# Side-chain changes in a nanobody against a ketosteroid isomerase-like protein

The nanobody covers a surface of the ketosteroid isomerase-like protein formed by helices and neighbouring loops. Nonpolar alanine, proline, leucine and isoleucine side chains lie there among charged aspartate, glutamate and arginine residues.

Target sequence: MTEELGVVQDFYAALADRDPAALLGALHEDFVLTLSPGLPLAVDREFRGRESAVANVWGRIPADVELHCEPDRKLPVGPGEFVVLGHYRGDGWSAPFAHVVSMRDGRIGSLRQITDTRSWPDLRAAG

Starting nanobody (VHH): EVQLLESGGGEVQPGGSLRLSCAASGFTFSDYSMSWYRQAPGKQREWVSVIDSGGTTYLAESVKGRFTISRDNAKNTLYLQMSSLRAEDTAVYYCAKSNRPSGSKAYDLNPPYWGQGTLVTVKP

A model of the two together, with the target as the first chain:
Amino acid sequence: MTEELGVVQDFYAALADRDPAALLGALHEDFVLTLSPGLPLAVDREFRGRESAVANVWGRIPADVELHCEPDRKLPVGPGEFVVLGHYRGDGWSAPFAHVVSMRDGRIGSLRQITDTRSWPDLRAAG
Amino acid sequence: EVQLLESGGGEVQPGGSLRLSCAASGFTFSDYSMSWYRQAPGKQREWVSVIDSGGTTYLAESVKGRFTISRDNAKNTLYLQMSSLRAEDTAVYYCAKSNRPSGSKAYDLNPPYWGQGTLVTVKP
Repeated sequence: MTEELGVVQDFYAALADRDPAALLGALHEDFVLTLSPGLPLAVDREFRGRESAVANVWGRIPADVELHCEPDRKLPVGPGEFVVLGHYRGDGWSAPFAHVVSMRDGRIGSLRQITDTRSWPDLRAAG
Repeated sequence: EVQLLESGGGEVQPGGSLRLSCAASGFTFSDYSMSWYRQAPGKQREWVSVIDSGGTTYLAESVKGRFTISRDNAKNTLYLQMSSLRAEDTAVYYCAKSNRPSGSKAYDLNPPYWGQGTLVTVKP
């Protein structure tokens, strides 16, 4: 319990730092990311493999855009299972999220994101 | 003050090789994870590779088997060895420093530390 929560906390810290090594270290090698439909960054909803998720999702956030993933509550909901509630925040915008997080072998094995995609700005600038 | 200076970019034929360097100063280089990102014209900046303070490396799937990241802590220098280059590798390549030392709880409030970038052009 405490060690797994520590890994979940490390994941959110790595996101805040935009630190790909720390992100990859918190994720299981067979990690699966599932995003909300209609999210501006995603061509697909599902990314298999931790390197794929980093390269195609978190590693594509523009350097000049404020995007903060701010967890508010981390709710244990079963063995190795968490629901994390919080908000994404940027310059002049905010969107609530829930992340359903499942642990595997002491690392995050999957994350399903649910967020209000209508609150998200176009992160590709005027692109 | 943190400074990152990329070099080694240039024009290259498909299938060619280049080695990029990033000279770092203003921080204890060996304590930080270091990464390469790239940005092609009209595209979002994307993560390419990272090496942590302990020497563990990760690469994006698109460059796995073709690129190698390394560091020389004595010279405060990060490297990206690129081989089997393709037209889609054409981009400005940026060196980046993590916001905090590996394993540190200290929060660095400065913006992400990026160099000015070095242009790699793979001819069609």

Residues are numbered sequentially along each chain, not by an antibody scheme. All structures and binding effects are computed, and experiments might show otherwise. Each variant is made from, and compared with, the baseline: the best design up to that point.

## 1. V50I and L59E

Together, the CDR2 changes V50I and L59E are predicted to be harmful. One enlarges a branched nonpolar side chain, and the other introduces a negative charge. Neither this variant nor the starting design can be placed reliably on the target, so contacts cannot explain the result. Both changes are dropped.

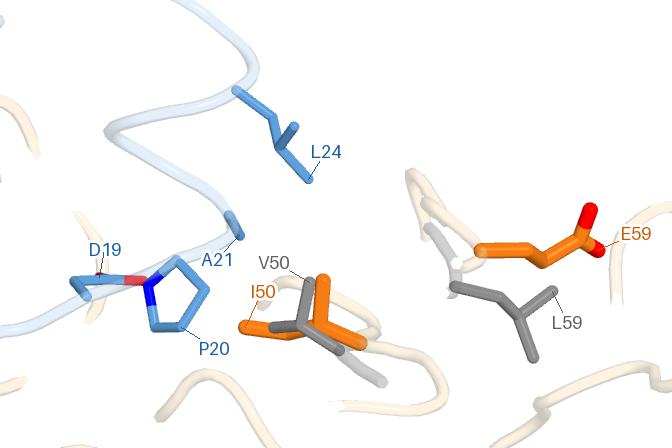
V50I and L59E near target Asp19, Pro20, Ala21 and Leu24, with old side chains in gray, new ones in orange and target residues in blue. These views use one predicted model apiece and draw its polar contacts as dashes; the description keeps to bonds found in a majority of the models.

## 2. Y107S

With Y107S in CDR3, predicted binding is greatly improved. The nanobody now takes up a defined position, with its Ser107 just grazing target Asp17. Because serine contributes so little contact, the benefit may come from removing an aromatic ring that hindered the loop's approach. This variant becomes the baseline.

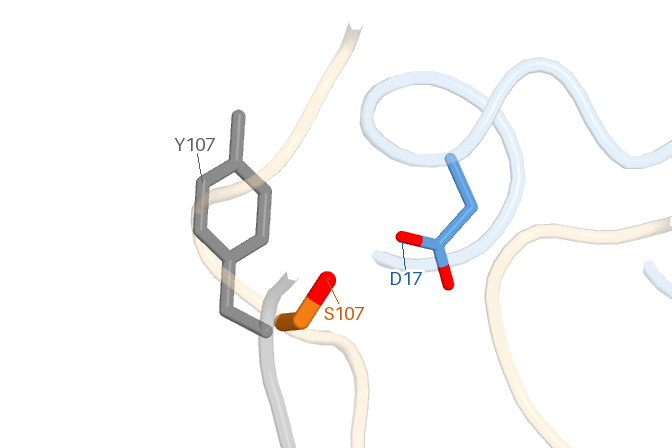
Y107S beside target Asp17.

## 3. Y58I

The CDR2 variant Y58I ranks far lower. In the baseline, binder Tyr58 rests against target Leu24, whereas with isoleucine the complex has no reliable arrangement. Nonpolar character alone seems insufficient, and the reach and flat face of the ring may matter. Tyrosine stays.

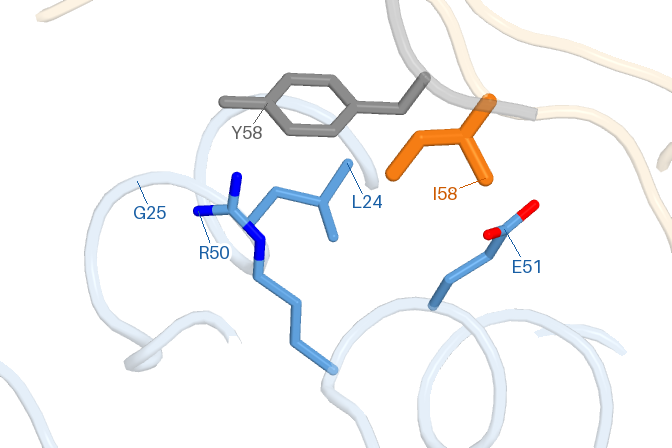
Y58I with target Leu24, Gly25, Arg50 and Glu51.

## 4. S98Y

The predicted effect of S98Y, in CDR3, is strongly negative. Binder Ser98 makes marginal contact with target Asp19, and the tyrosine variant cannot be positioned with confidence. There is probably too little room for a large ring, and the baseline keeps serine.

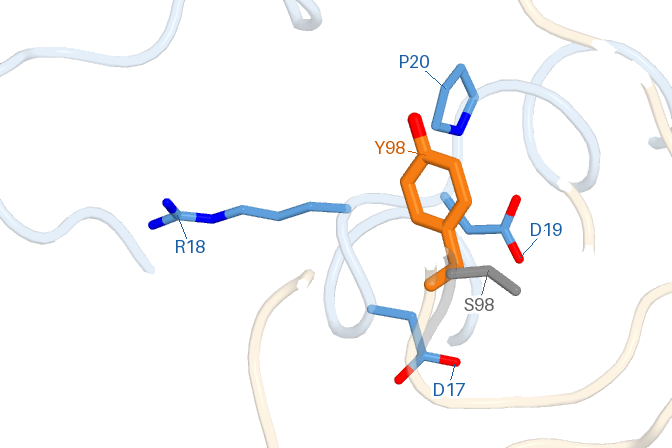
S98Y, with the variant laid onto the earlier design's pose, near target Asp17, Arg18, Asp19 and Pro20.

## 5. V50T and L59Y

When V50T and L59Y are combined in CDR2, the modelled interaction gets stronger. Binder Val50 lies against target Pro20 and Ala21, while the more polar threonine retains only Ala21. Binder residue 59 merely brushes target Glu51, whether leucine or tyrosine. Elsewhere, binder Gln44 gains contact with target Pro62, and binder Pro112 with target Arg18. The pair may subtly alter how the nanobody sits, but this comparison cannot separate their effects. Both enter the baseline.

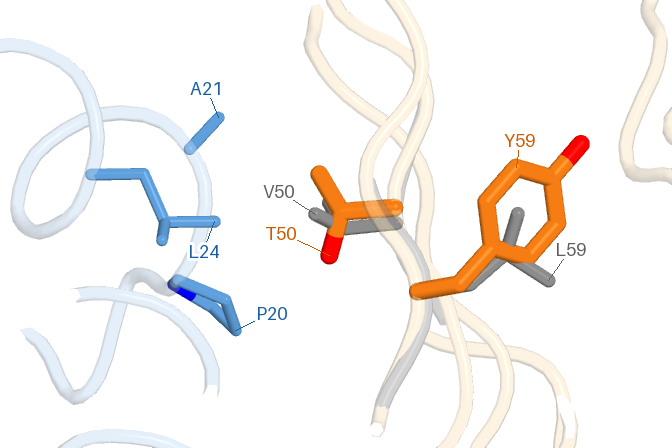
V50T and L59Y with target Pro20, Ala21 and Leu24.

## 6. D108G

D108G in CDR3 is predicted to be helpful. Binder Asp108 only skims target Asp17, which carries the same negative charge. After the change, the backbones of binder Gly108 and Leu109 hydrogen-bond to that aspartate. Glycine plausibly relieves repulsion and lets the main chain turn toward the target. The change is carried forward.

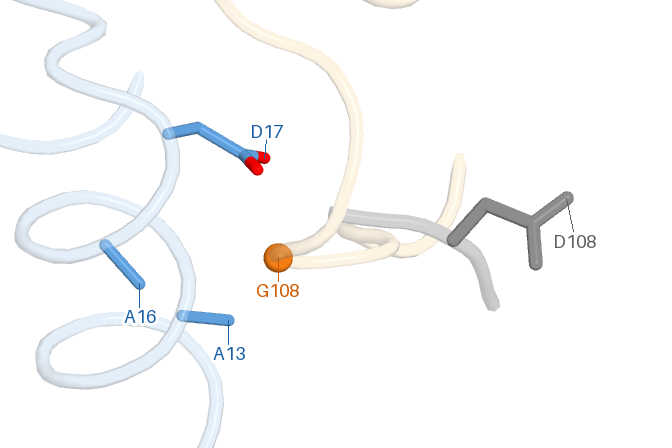
D108G, with the old binder laid onto the new pose, near target Ala13, Ala16 and Asp17.

## 7. K105R

Predicted binding is reduced by K105R in CDR3. Lysine and arginine each form a salt bridge with target Asp10, so the local pairing survives. However, binder Tyr37 loses contact with target Pro20, binder Gln44 leaves target Ile61, and the hydrogen bond from binder Gly108 to target Asp17 disappears. Accommodating the broader arginine group may disturb the fit elsewhere. Lysine is retained.

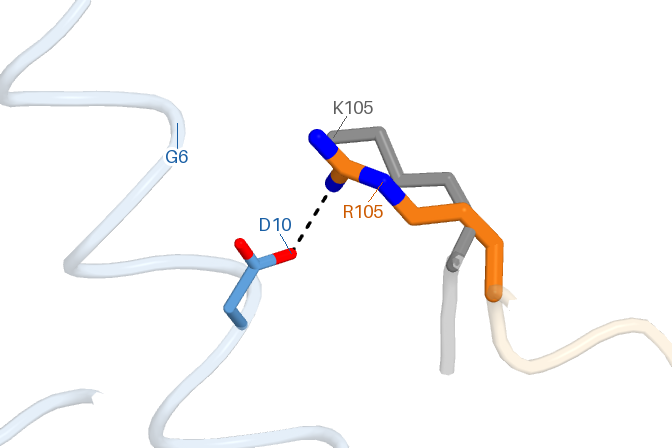
K105R beside target Gly6 and Asp10.

## 8. P112M

P112M in CDR3 leaves predicted binding essentially unchanged. Proline contacts target Arg18, while methionine meets target Pro20 instead. Target Glu51 also gains a backbone hydrogen bond from binder Tyr59 and a salt bridge with binder Lys64. These additions bring no clear net advantage, and the baseline keeps proline.

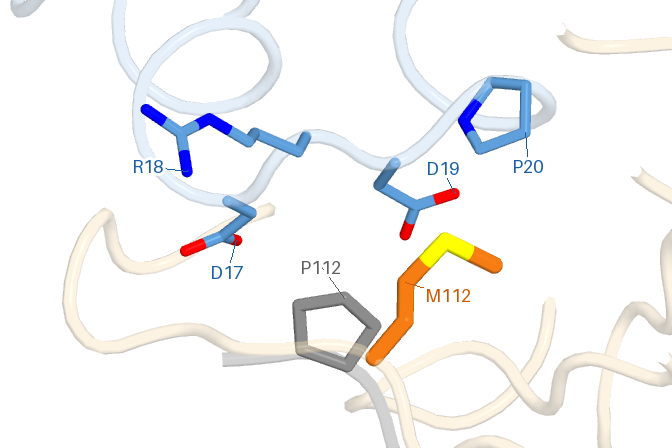
P112M with target Asp17, Arg18, Asp19 and Pro20.

## 9. N110M

With N110M in CDR3, the modelled interaction gets much weaker. Direct contact is minimal either way: asparagine grazes target Asp17, and methionine target Ala16. Nearby, though, binder Ala106 loses contact with target Ala13, and the backbones of binder Gly108 and Leu109 no longer bond to target Asp17. The asparagine may support the loop shape that these interactions require, and it stays in place.

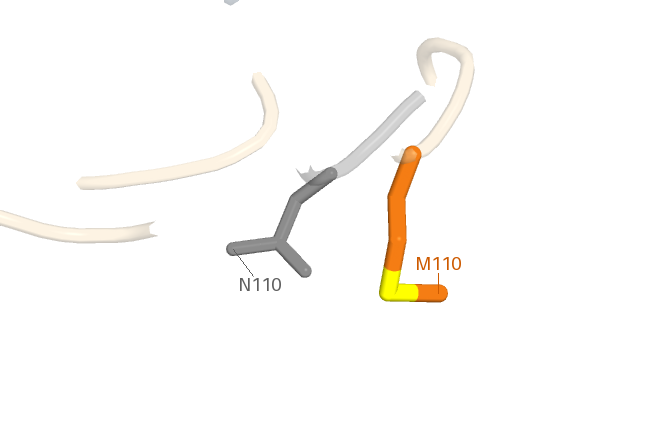
N110M, with the old binder laid onto the new pose and no target residue close enough to be drawn.

## 10. T50V

T50V, which restores the original CDR2 valine, has a positive predicted effect. Exchanging a hydroxyl for a methyl extends contact from target Ala21 to Pro20 as well, a plausible match for this nonpolar patch. The gain comes even though binder Tyr37 loses target Pro20 and binder Gln44 loses target Pro62. Valine returns to the baseline. This suggests that L59Y supplied the benefit in variant 5, although it is not tested alone.

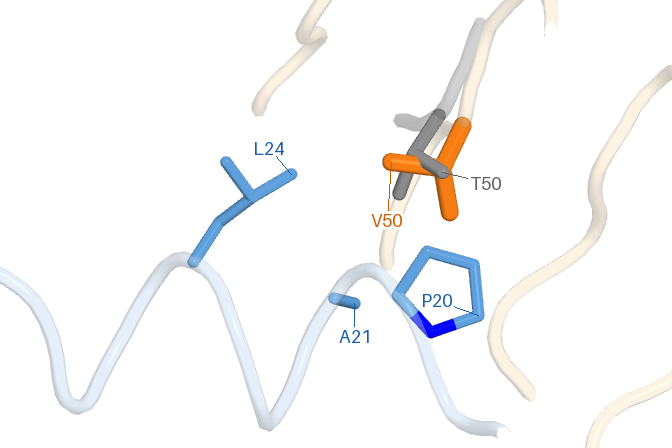
T50V near target Pro20, Ala21 and Leu24.

## 11. Y58R

Y58R in CDR2 is predicted to be very harmful. The ring's contact with target Leu24 is lost, arginine finds no lasting partner, and the nanobody shifts on the target. Together with Y58I, this suggests that the tyrosine helps set the binding orientation. The change is rejected.

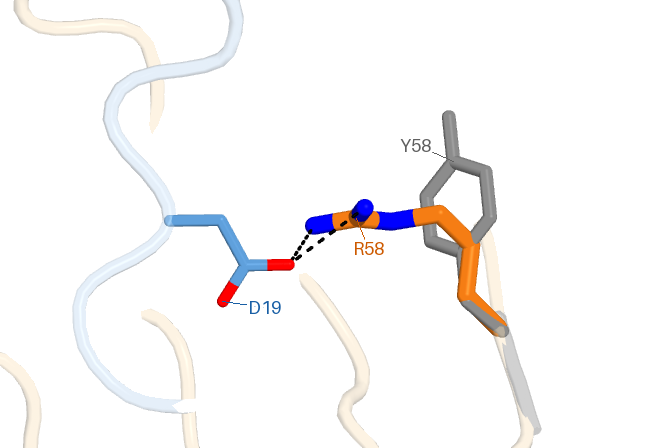
Y58R, with the old binder laid onto the new pose, near target Asp19.

## 12. A106V

The CDR3 change A106V is predicted to be harmless, ranking about level with the baseline. Alanine sits against target Ala13 and Asp17, whereas valine makes no persistent target contact. In possible compensation, binder Asn99 meets target Asp17, and binder Lys105 regains a salt bridge with target Asp10 that is not steady in the current baseline. Alanine is kept.

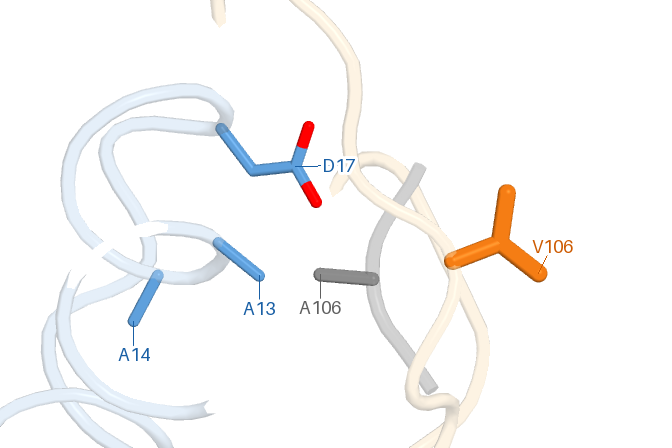
A106V with target Ala13, Ala14 and Asp17.

## 13. A106R

At the same position, A106R ranks far lower. Alanine's close fit against target Ala13 and Asp17 gives way to a glancing contact with the aspartate. Binder Glu46 gains contact with target Arg60, binder Arg100 meets target Asp17, and binder Lys105 pairs with target Asp10. Since valine also gives up the alanine contacts, their loss alone does not explain the drop. Arginine's length or charge may be poorly accommodated, and the baseline stands.

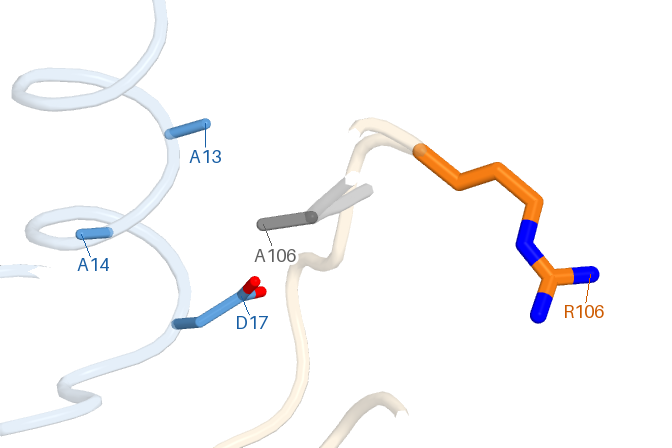
A106R with target Ala13, Ala14 and Asp17.

## 14. P112L

The predicted effect of P112L in CDR3 is neutral. Leucine gives up proline's contact with target Arg18 without a stable replacement, while binder Asn99 gains contact with target Asp17. As with methionine, the proline contact appears dispensable. The change is not adopted.

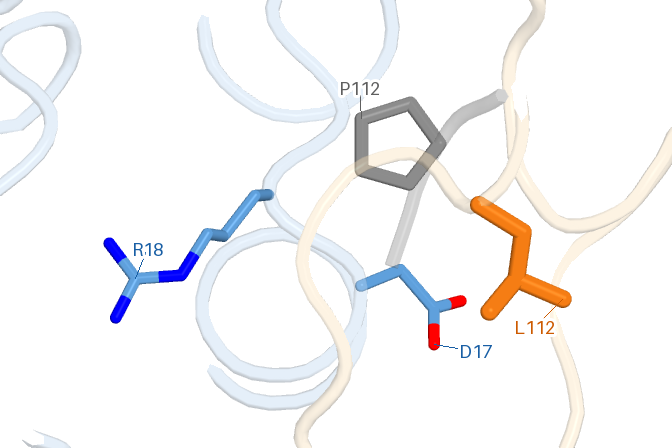
P112L beside target Asp17 and Arg18.

## 15. V50L

V50L in CDR2 sharply reduces predicted binding. Valine fits against target Pro20 and Ala21, but with leucine no dependable placement emerges. The longer side chain probably crowds a space that accepts valine and the similarly sized threonine. Valine remains.

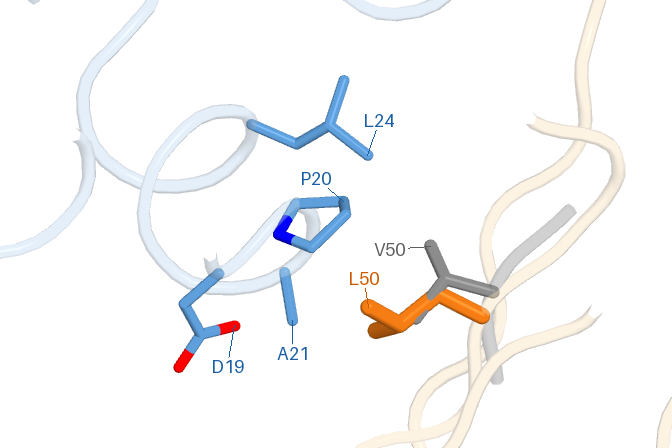
V50L near target Asp19, Pro20, Ala21 and Leu24.

## Final design

Variant 10 is the best overall. It differs from the start by L59Y, Y107S and D108G, ranks far higher, and has a confidently predicted interface.

Final sequence: EVQLLESGGGEVQPGGSLRLSCAASGFTFSDYSMSWYRQAPGKQREWVSVIDSGGTTYYAESVKGRFTISRDNAKNTLYLQMSSLRAEDTAVYYCAKSNRPSGSKASGLNPPYWGQGTLVTVKP

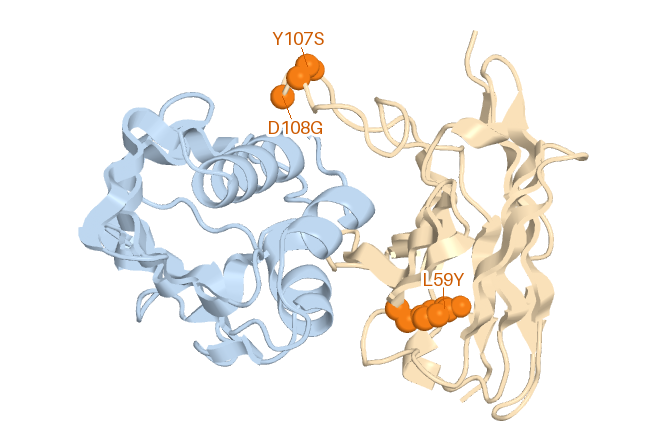
The final complex, with the target in pale blue, the binder in pale orange and the changes L59Y, Y107S and D108G as orange spheres.

## What the target wants from a binder

The predictions favor an interface carried substantially by the nanobody framework, whose role is inferred from contacts alone. Binder Trp47 lies against target Pro20, Leu24, Glu51, Val54, Ala55 and Gly59, while binder Tyr37, Arg45 and Trp114 gather around target Ile61. Main-chain hydrogen bonds join binder Arg45 and Trp47 to target Ile61 and Gly59, respectively. Binder Glu46 forms a salt bridge with target Arg60, and binder Gln44 hydrogen-bonds to the backbone of target Leu123.

In CDR2, the predictions favor a compact nonpolar valine at 50 against target Pro20 and Ala21, tyrosine at 58 against target Leu24, and probably tyrosine at 59. In CDR3, they favor small residues near target Asp17: alanine or valine at 106, serine at 107, and glycine at 108 with its backbone hydrogen bond. Binder Ser98, Lys105 and Asn110 are best retained, while position 112 accepts proline, methionine or leucine.

The predictions argue against leucine at binder position 50, loss of the ring at 58, an acidic side chain at 108, and large side chains at 98, 106, 107 or 110, even where the existing residue makes little contact with the target.